# Nanobody substitutions at a helix-and-strand site of an NTF2-related export protein

One phenylalanine stood out in the binding site on the NTF2-related export protein from Mortierellaceae. Set in a strand, it both hydrogen-bonded to the nanobody through its backbone and formed part of a hydrophobic patch shared with the neighbouring helices. All structures and binding effects described here were computed rather than measured.

Target sequence: MSDPLRAHIEIAATAADQFMNVYYNLHDTKREFLGRLYRDSSAILWNGNAYSGVKPFSEFIEKLPKSEHTVECYDAHPLPTADPNGAASLILNVSGTVQYKNEKSKRVFSQCFVLSMEGTSGTFYIWSDCFRFV

Starting nanobody (VHH) sequence: EVQLVESGGGLVQPGRSLTLSCAASGFRLVTYIAGWYRQAPGKQRELVAAIGIGETDYADSVKGRFTISRDNAKNSIYLQMNSLRPEDTALYYCAAKQMGFFEEEDYWGQGTQVTVSS

Folding the sequences together gives this model.
């Protein structure tokens, strides 16, 4: 296994762990800050509804009832790059349940993120977010 | 116990070359954005070159003359400095930034002096 592939795997695992320690807790307890993980360029699809820009997405998310997400499993893998100088990216698949305050039953969800870094900035952001109740 | 140690600085004539080395200990550099910064007297510290996994970034003033590289087996980065000019005179620092979703603290070396003079 080449050094570049090994490094990509290590970075993907590290970034995924950091993201999973933060994202759902932020969504559930400090939702007003969730938009900081996104960019206006982020591709967002929520149960088939597309959102363009952090502000419209934030306005939508703030209308959702208070939530408690439970992650059942996740997998992360670096995305292959055709350009060896390209930005680091990884795909992150999450499965779990979410309990909304106004509902008696939990909903099963699936969520897929593409996390990306701008060049050598060191900071990942959500490049793509696809969420669906299952 | 985390350390970054620079070496390879010195006094050189204009037009000559130097190679700077930076060895990391106490952590694995491969999961960091690593780079070289420099500070001339009376100026602010500036980025010279940075390297991620395969990504590199250079200050405009050094493009085509300097090359950053990484050797993961030696837990080290290097800066090959060619066609040195007097304005390259500075204290050169090695730095490592942990990749993440929020601003992370950087690790810094103590610096190695490069002086380009006749």
């Amino acid at each position: 296994m080449s050094d570049p592939l090994r490094a990509h795997i290590e970075i993907a695992a590290t970034a995924a762990d950091q993201f999973m320690n933060v994202y759902y807790n932020l969504h559930d307890t400090k939702r007003e800050f969730l938009g900081r993980l996104y960019r206006d360029s982020s591709a967002i699809l929520w149960n088939g509804n597309a959102y363009s820009g952090v502000k419209p997405f934030s306005e939508f998310i703030e209308k959702l009832p208070k939530s408690e997400h439970t992650v059942e499993c996740y997998d992360a893998h670096p995305l292959p790059t055709a350009d060896p100088n390209g930005a680091a990216s990884l795909i992150l698949n999450v499965s779990g349940t979410v309990q909304y305050k106004n509902e008696k039953s939990k909903r099963v969800f699936s969520q897929c993120f593409v996390l990306s870094m701008e060049g050598t900035s060191g900071t990942f952001y959500i490049w793509s977010d696809c969420f669906r109740f299952v | 116990e985390v350390q970054l140690v620079e070496s390879g600085g010195g006094l050189v004539q204009p037009g000559r070359s130097l190679t700077l080395s930076c060895a990391a200990s106490g952590f694995r550099l491969v999961t960091y954005i690593a780079g070289w910064y420099r500070q001339a007297p009376g100026k602010q510290r500036e980025l010279v070159a940075a390297i991620g996994i395969g990504e590199t970034d250079y200050a405009d003033s050094v493009k085509g003359r300097f090359t950053i590289s990484r050797d993961n087996a030696k837990n080290s980065i290097y800066l090959q400095m060619n066609s040195l000019r007097p304005e390259d005179t500075a204290l050169y620092y090695c730095a490592a930034k942990q990749m993440g979703f929020f601003e992370e603290e950087d690790y810094w070396g103590q610096g190695t002096q490069v002086t380009v003079s006749s």

Residues are numbered sequentially along each chain, not by an antibody scheme. In the starting complex, binder G100 in CDR3 made backbone hydrogen bonds with that phenylalanine, target F124, and with target G122. Binder F101 lay against target F19, L37, L115, F124 and Y125, and binder F102 against target V22 and L37. CDR1 and CDR2 covered the target's helical segment from A7 to I11 and its loops around A87 and T120. Each trial was compared with the parent, the best design up to that point.

## Trial 1: K97→S

With K97→S in CDR3, predicted affinity was far lower. The lysine had only brushed target S121 and G122, yet the serine variant could not be placed reliably on the target. Such light contact did not explain so large a loss, although the lysine may have supported the shape of CDR3.

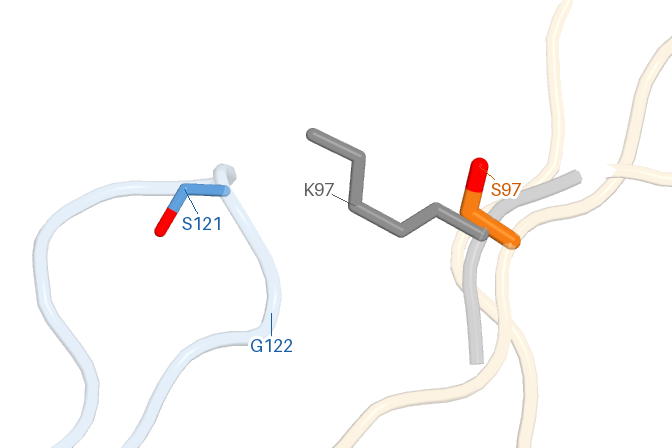
K97→S beside target S121 and G122, with the old side chain in gray, the new one in orange and target residues in blue. The close-ups each come from a single predicted structure, whose polar contacts are dashed; the text counts only contacts that most of the models share.

## Trial 2: M99→L

The CDR3 substitution M99→L was predicted to destabilize the complex severely. Methionine had spanned target I11 in the helix and M117 in a strand, whereas the leucine variant had no dependable binding mode. Both side chains are hydrophobic, so shape was the likely cause: branched leucine may not fit where flexible, unbranched methionine did.

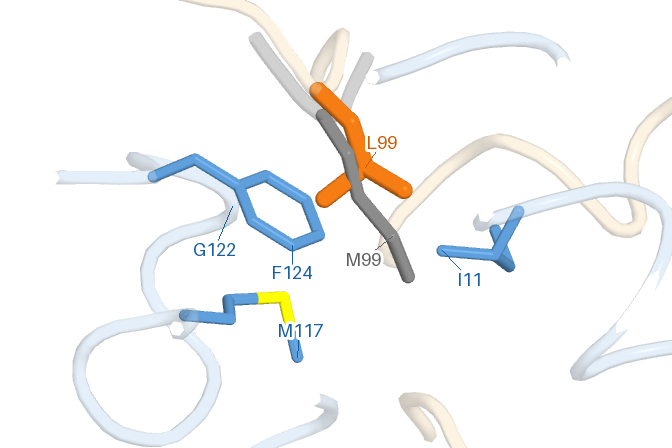
M99→L with target I11, M117, G122 and F124.

## Trial 3: G100→I

G100→I, also in CDR3, was expected to hurt binding greatly. Glycine had paired with the backbone of target G122 and F124, and without it the nanobody's position was uncertain. Such a close approach of main chains probably left little room for a side chain.

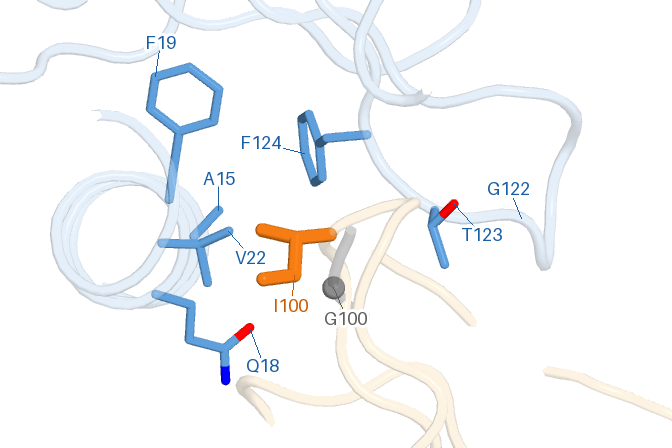
G100→I among target A15, Q18, F19, V22 and G122 to F124.

## Trial 4: I53→K

The nanobody carrying I53→K in CDR2 was predicted to bind far worse. Isoleucine had rested against A7, H8 and I11 of the target helix, while the lysine variant gave no well-defined complex. A long, charged side chain was plausibly a poor match for this largely nonpolar surface.

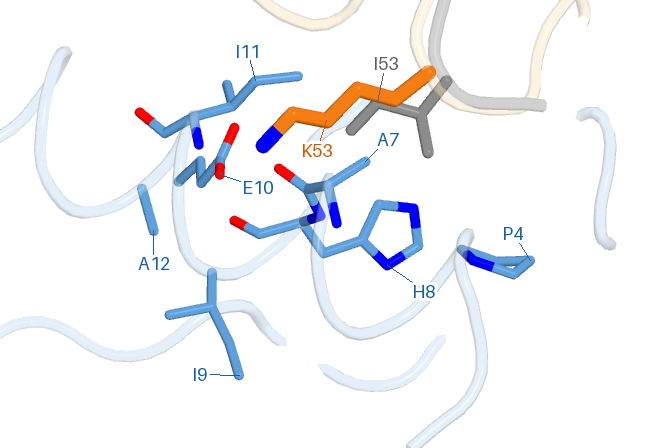
I53→K, with the variant laid onto the parent's pose, beside target P4 and A7 to A12.

## Trial 5: I33→V

I33→V in CDR1 was predicted to be roughly neutral, and the parent was retained. Isoleucine had contacted target M117 and T120, whereas the shorter valine reached only T120. The contact with M117 from this position therefore appeared to contribute little.

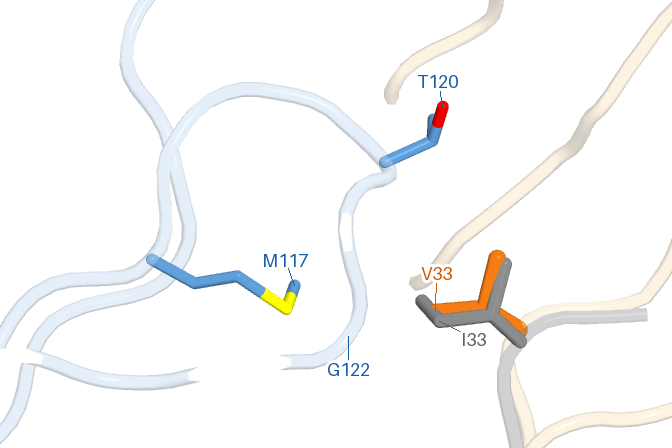
I33→V near target M117, T120 and G122.

## Trial 6: G100→L

G100→L was predicted to be strongly deleterious. The parent's backbone pairing with target G122 and F124 gave way to an unresolved binding mode. Leucine branches farther from the main chain than isoleucine, so the position of the branch seemed not to be the difficulty.

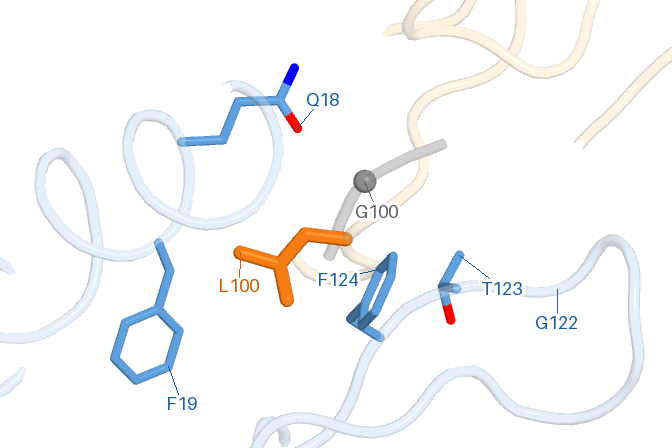
G100→L with target Q18, F19 and G122 to F124.

## Trial 7: G100→K

Predicted affinity was much lower with G100→K. No trustworthy arrangement replaced the one in which glycine bonded to target G122 and F124. Flexible lysine thus fared like the branched residues, suggesting that the position needed glycine's small size or its wider range of backbone angles.

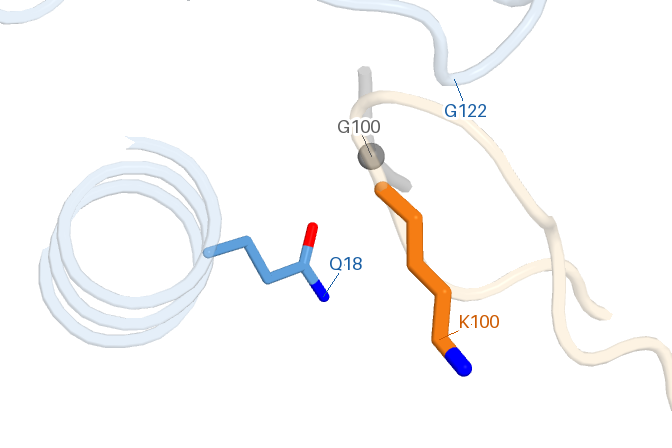
G100→K next to target Q18 and G122.

## Trial 8: I53→F

I53→F was expected to hurt binding badly. Isoleucine had fitted against target A7, H8 and I11, but the phenylalanine variant could not be positioned with any certainty. Since a hydrophobic ring did as poorly as lysine, excess size was a more economical explanation than charge alone.

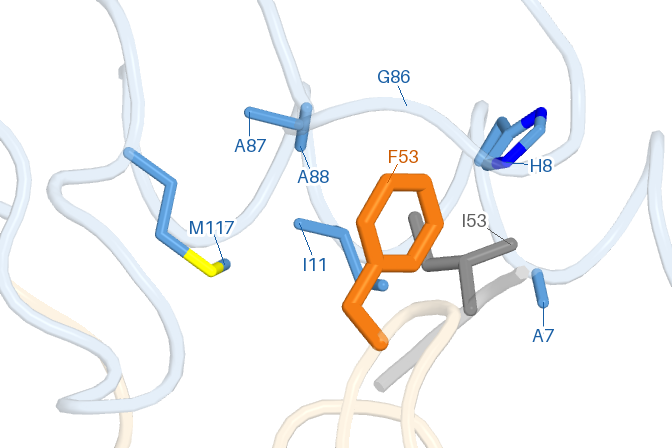
I53→F amid target A7, H8, I11, G86 to A88 and M117.

## Trial 9: G52→K

In CDR2, G52→K was predicted to destabilize the complex greatly. Glycine had made only glancing contact with target T120, and the variant's placement was unreliable. The contacts left the cause open, though lysine may have crowded the interface or distorted CDR2.

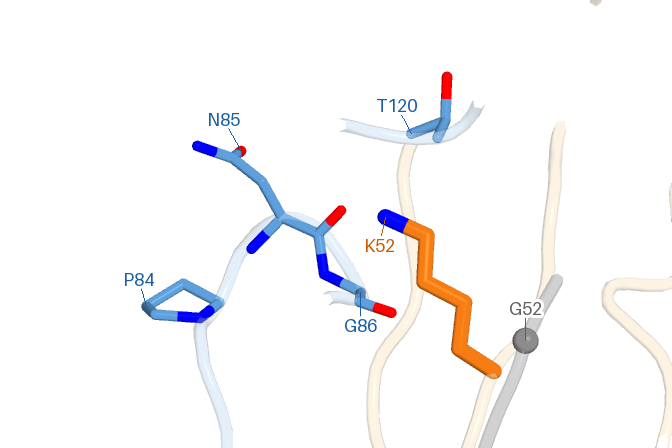
G52→K near target P84 to G86 and T120.

## Trial 10: E104→R

With E104→R in CDR3, predicted affinity was higher, and the variant became the parent. Glutamate had formed no persistent contact with the target, whereas arginine hydrogen-bonded to target T123. Its long side chain, tipped with hydrogen-bond donors, probably added a hold on the strand already engaged by binder G100.

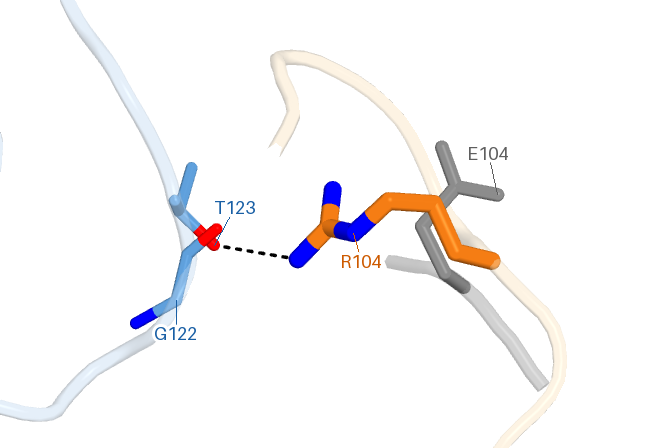
E104→R beside target G122 and T123.

## Trial 11: T56→S

T56→S in CDR2 was predicted to be deleterious relative to the E104→R parent and was not kept. Threonine had grazed target T120, while serine made no lasting contact. Elsewhere, hydrogen bonds appeared between the backbone of binder I53 and target H8, and between binder R104 and the backbone of target S121. However, binder E55 lost its backbone hydrogen bond with target N85. The threonine methyl group may have helped to hold CDR2 in position.

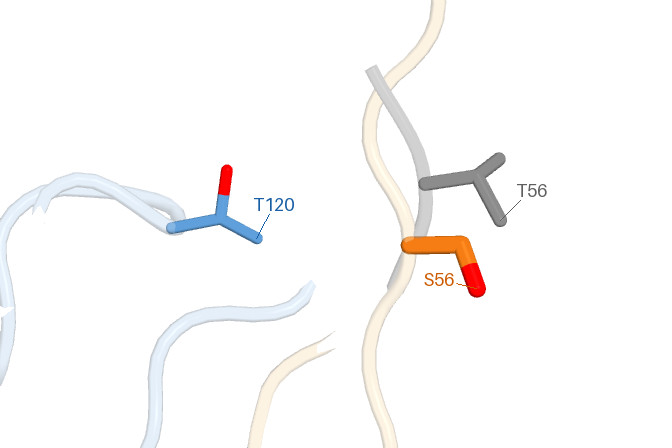
T56→S next to target T120.

## Trial 12: I33→T

I33→T was predicted to stabilize the complex and was carried forward, making I33→T/E104→R the parent. Threonine kept the contact with target T120 and gave up that with M117. Meanwhile, binder I53 gained contact with target M117, and binder M99 with target G122. Valine, of similar size, had been neutral in the earlier parent, so the hydroxyl group probably mattered, perhaps by suiting the target's polar T120 loop.

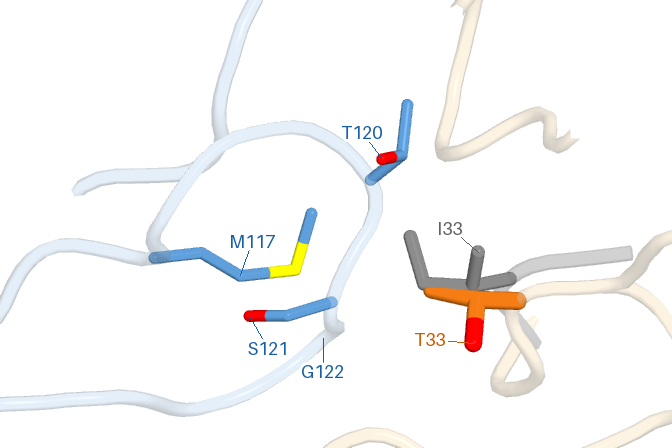
I33→T with target M117 and T120 to G122.

## Trial 13: G100→L

On the I33→T/E104→R parent, the G100→L variant was again predicted to bind far worse. Glycine had still paired with target G122 and F124, and leucine once more left the binding mode undetermined. The substitutions acquired elsewhere had apparently not relaxed this constraint.

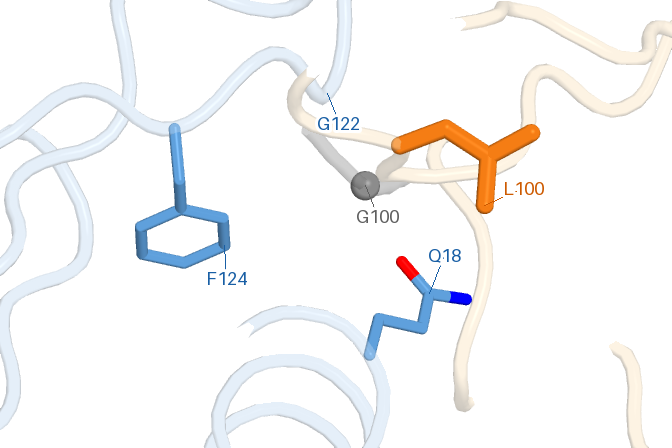
G100→L alongside target Q18, G122 and F124.

## Trial 14: A50→E

A50→E in CDR2 gave a much lower predicted affinity and was discarded. Alanine had sat against target T120. Glutamate hydrogen-bonded to that residue, and binder T33 gained a hydrogen bond to its backbone. The cost of burying a larger, charged group likely outweighed these bonds, a reminder that polar groups must shed water to enter an interface.

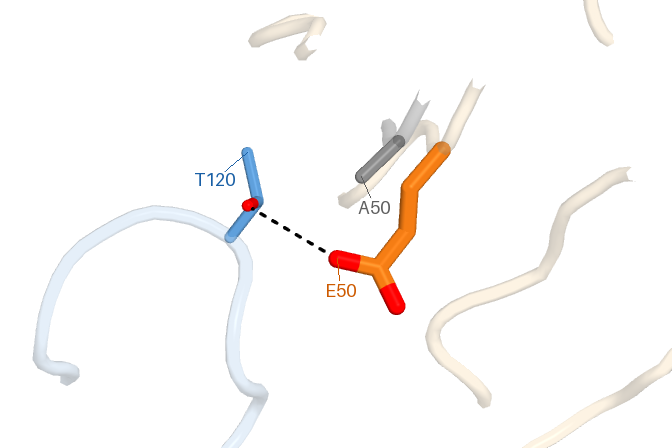
A50→E beside target T120.

## Trial 15: I53→V

I53→V was expected to help binding, and the variant replaced the parent. Isoleucine had by then been touching target H8, I11, N85, A88 and M117, of which valine retained only H8. Binder F101 also lost its backbone hydrogen bond to target Q18 and its contact with target Y125. These losses did not explain the gain. Together with the lysine and phenylalanine results, however, the outcome suggested a cramped position that suited a smaller side chain.

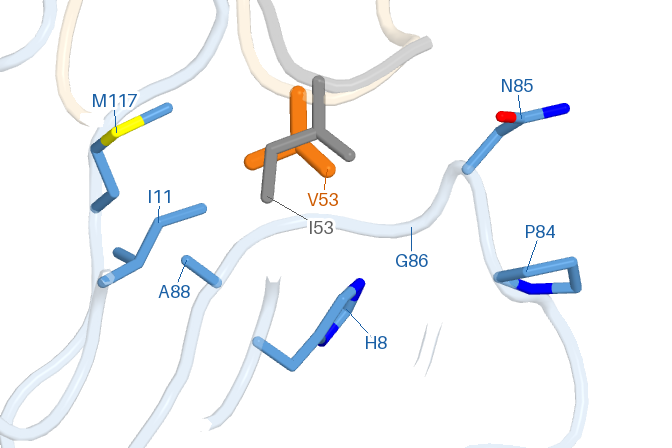
I53→V among target H8, I11, P84 to G86, A88 and M117.

## I33→T/I53→V/E104→R

The best design in the series carried I33→T/I53→V/E104→R. It was predicted to bind far better than the starting nanobody, and its interface was modelled with confidence.

Final nanobody sequence: EVQLVESGGGLVQPGRSLTLSCAASGFRLVTYTAGWYRQAPGKQRELVAAIGVGETDYADSVKGRFTISRDNAKNSIYLQMNSLRPEDTALYYCAAKQMGFFEREDYWGQGTQVTVSS

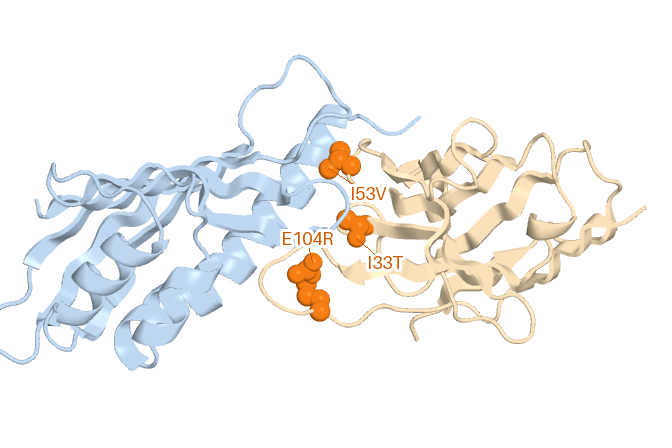
The whole final complex, with the target in pale blue, the binder in pale orange and the side chains of I33→T/I53→V/E104→R as orange spheres.

## What the predictions favored

The predictions favored a CDR3 that combined backbone pairing with hydrophobic packing. Binder G100 bonded to target G122 and F124, and flexible M99 bridged target I11 and M117. The binder's aromatic F101 and F102, which were never varied, covered the patch around target F19, V22 and L37. Arginine was preferred to glutamate at binder position 104, where it finally hydrogen-bonded to target T123 and the backbone of S121 and G122.

Around this core, compact binder side chains were favored: polar threonine at 33, alanine at 50, glycine at 52 and valine at 53. Untested binder residues completed the interface, with V30 and T31 against the target helix, R28 in a salt bridge with target E10, and E55 on target G86 and A87.

The predictions argued against replacing binder G100, placing bulky or charged residues at 50, 52 or 53, and shortening K97 to serine. Even the conservative M99→L and T56→S were disfavored. Overall, side chains that appeared to fit the available space were preferred, and additional contacts alone did not ensure higher predicted affinity.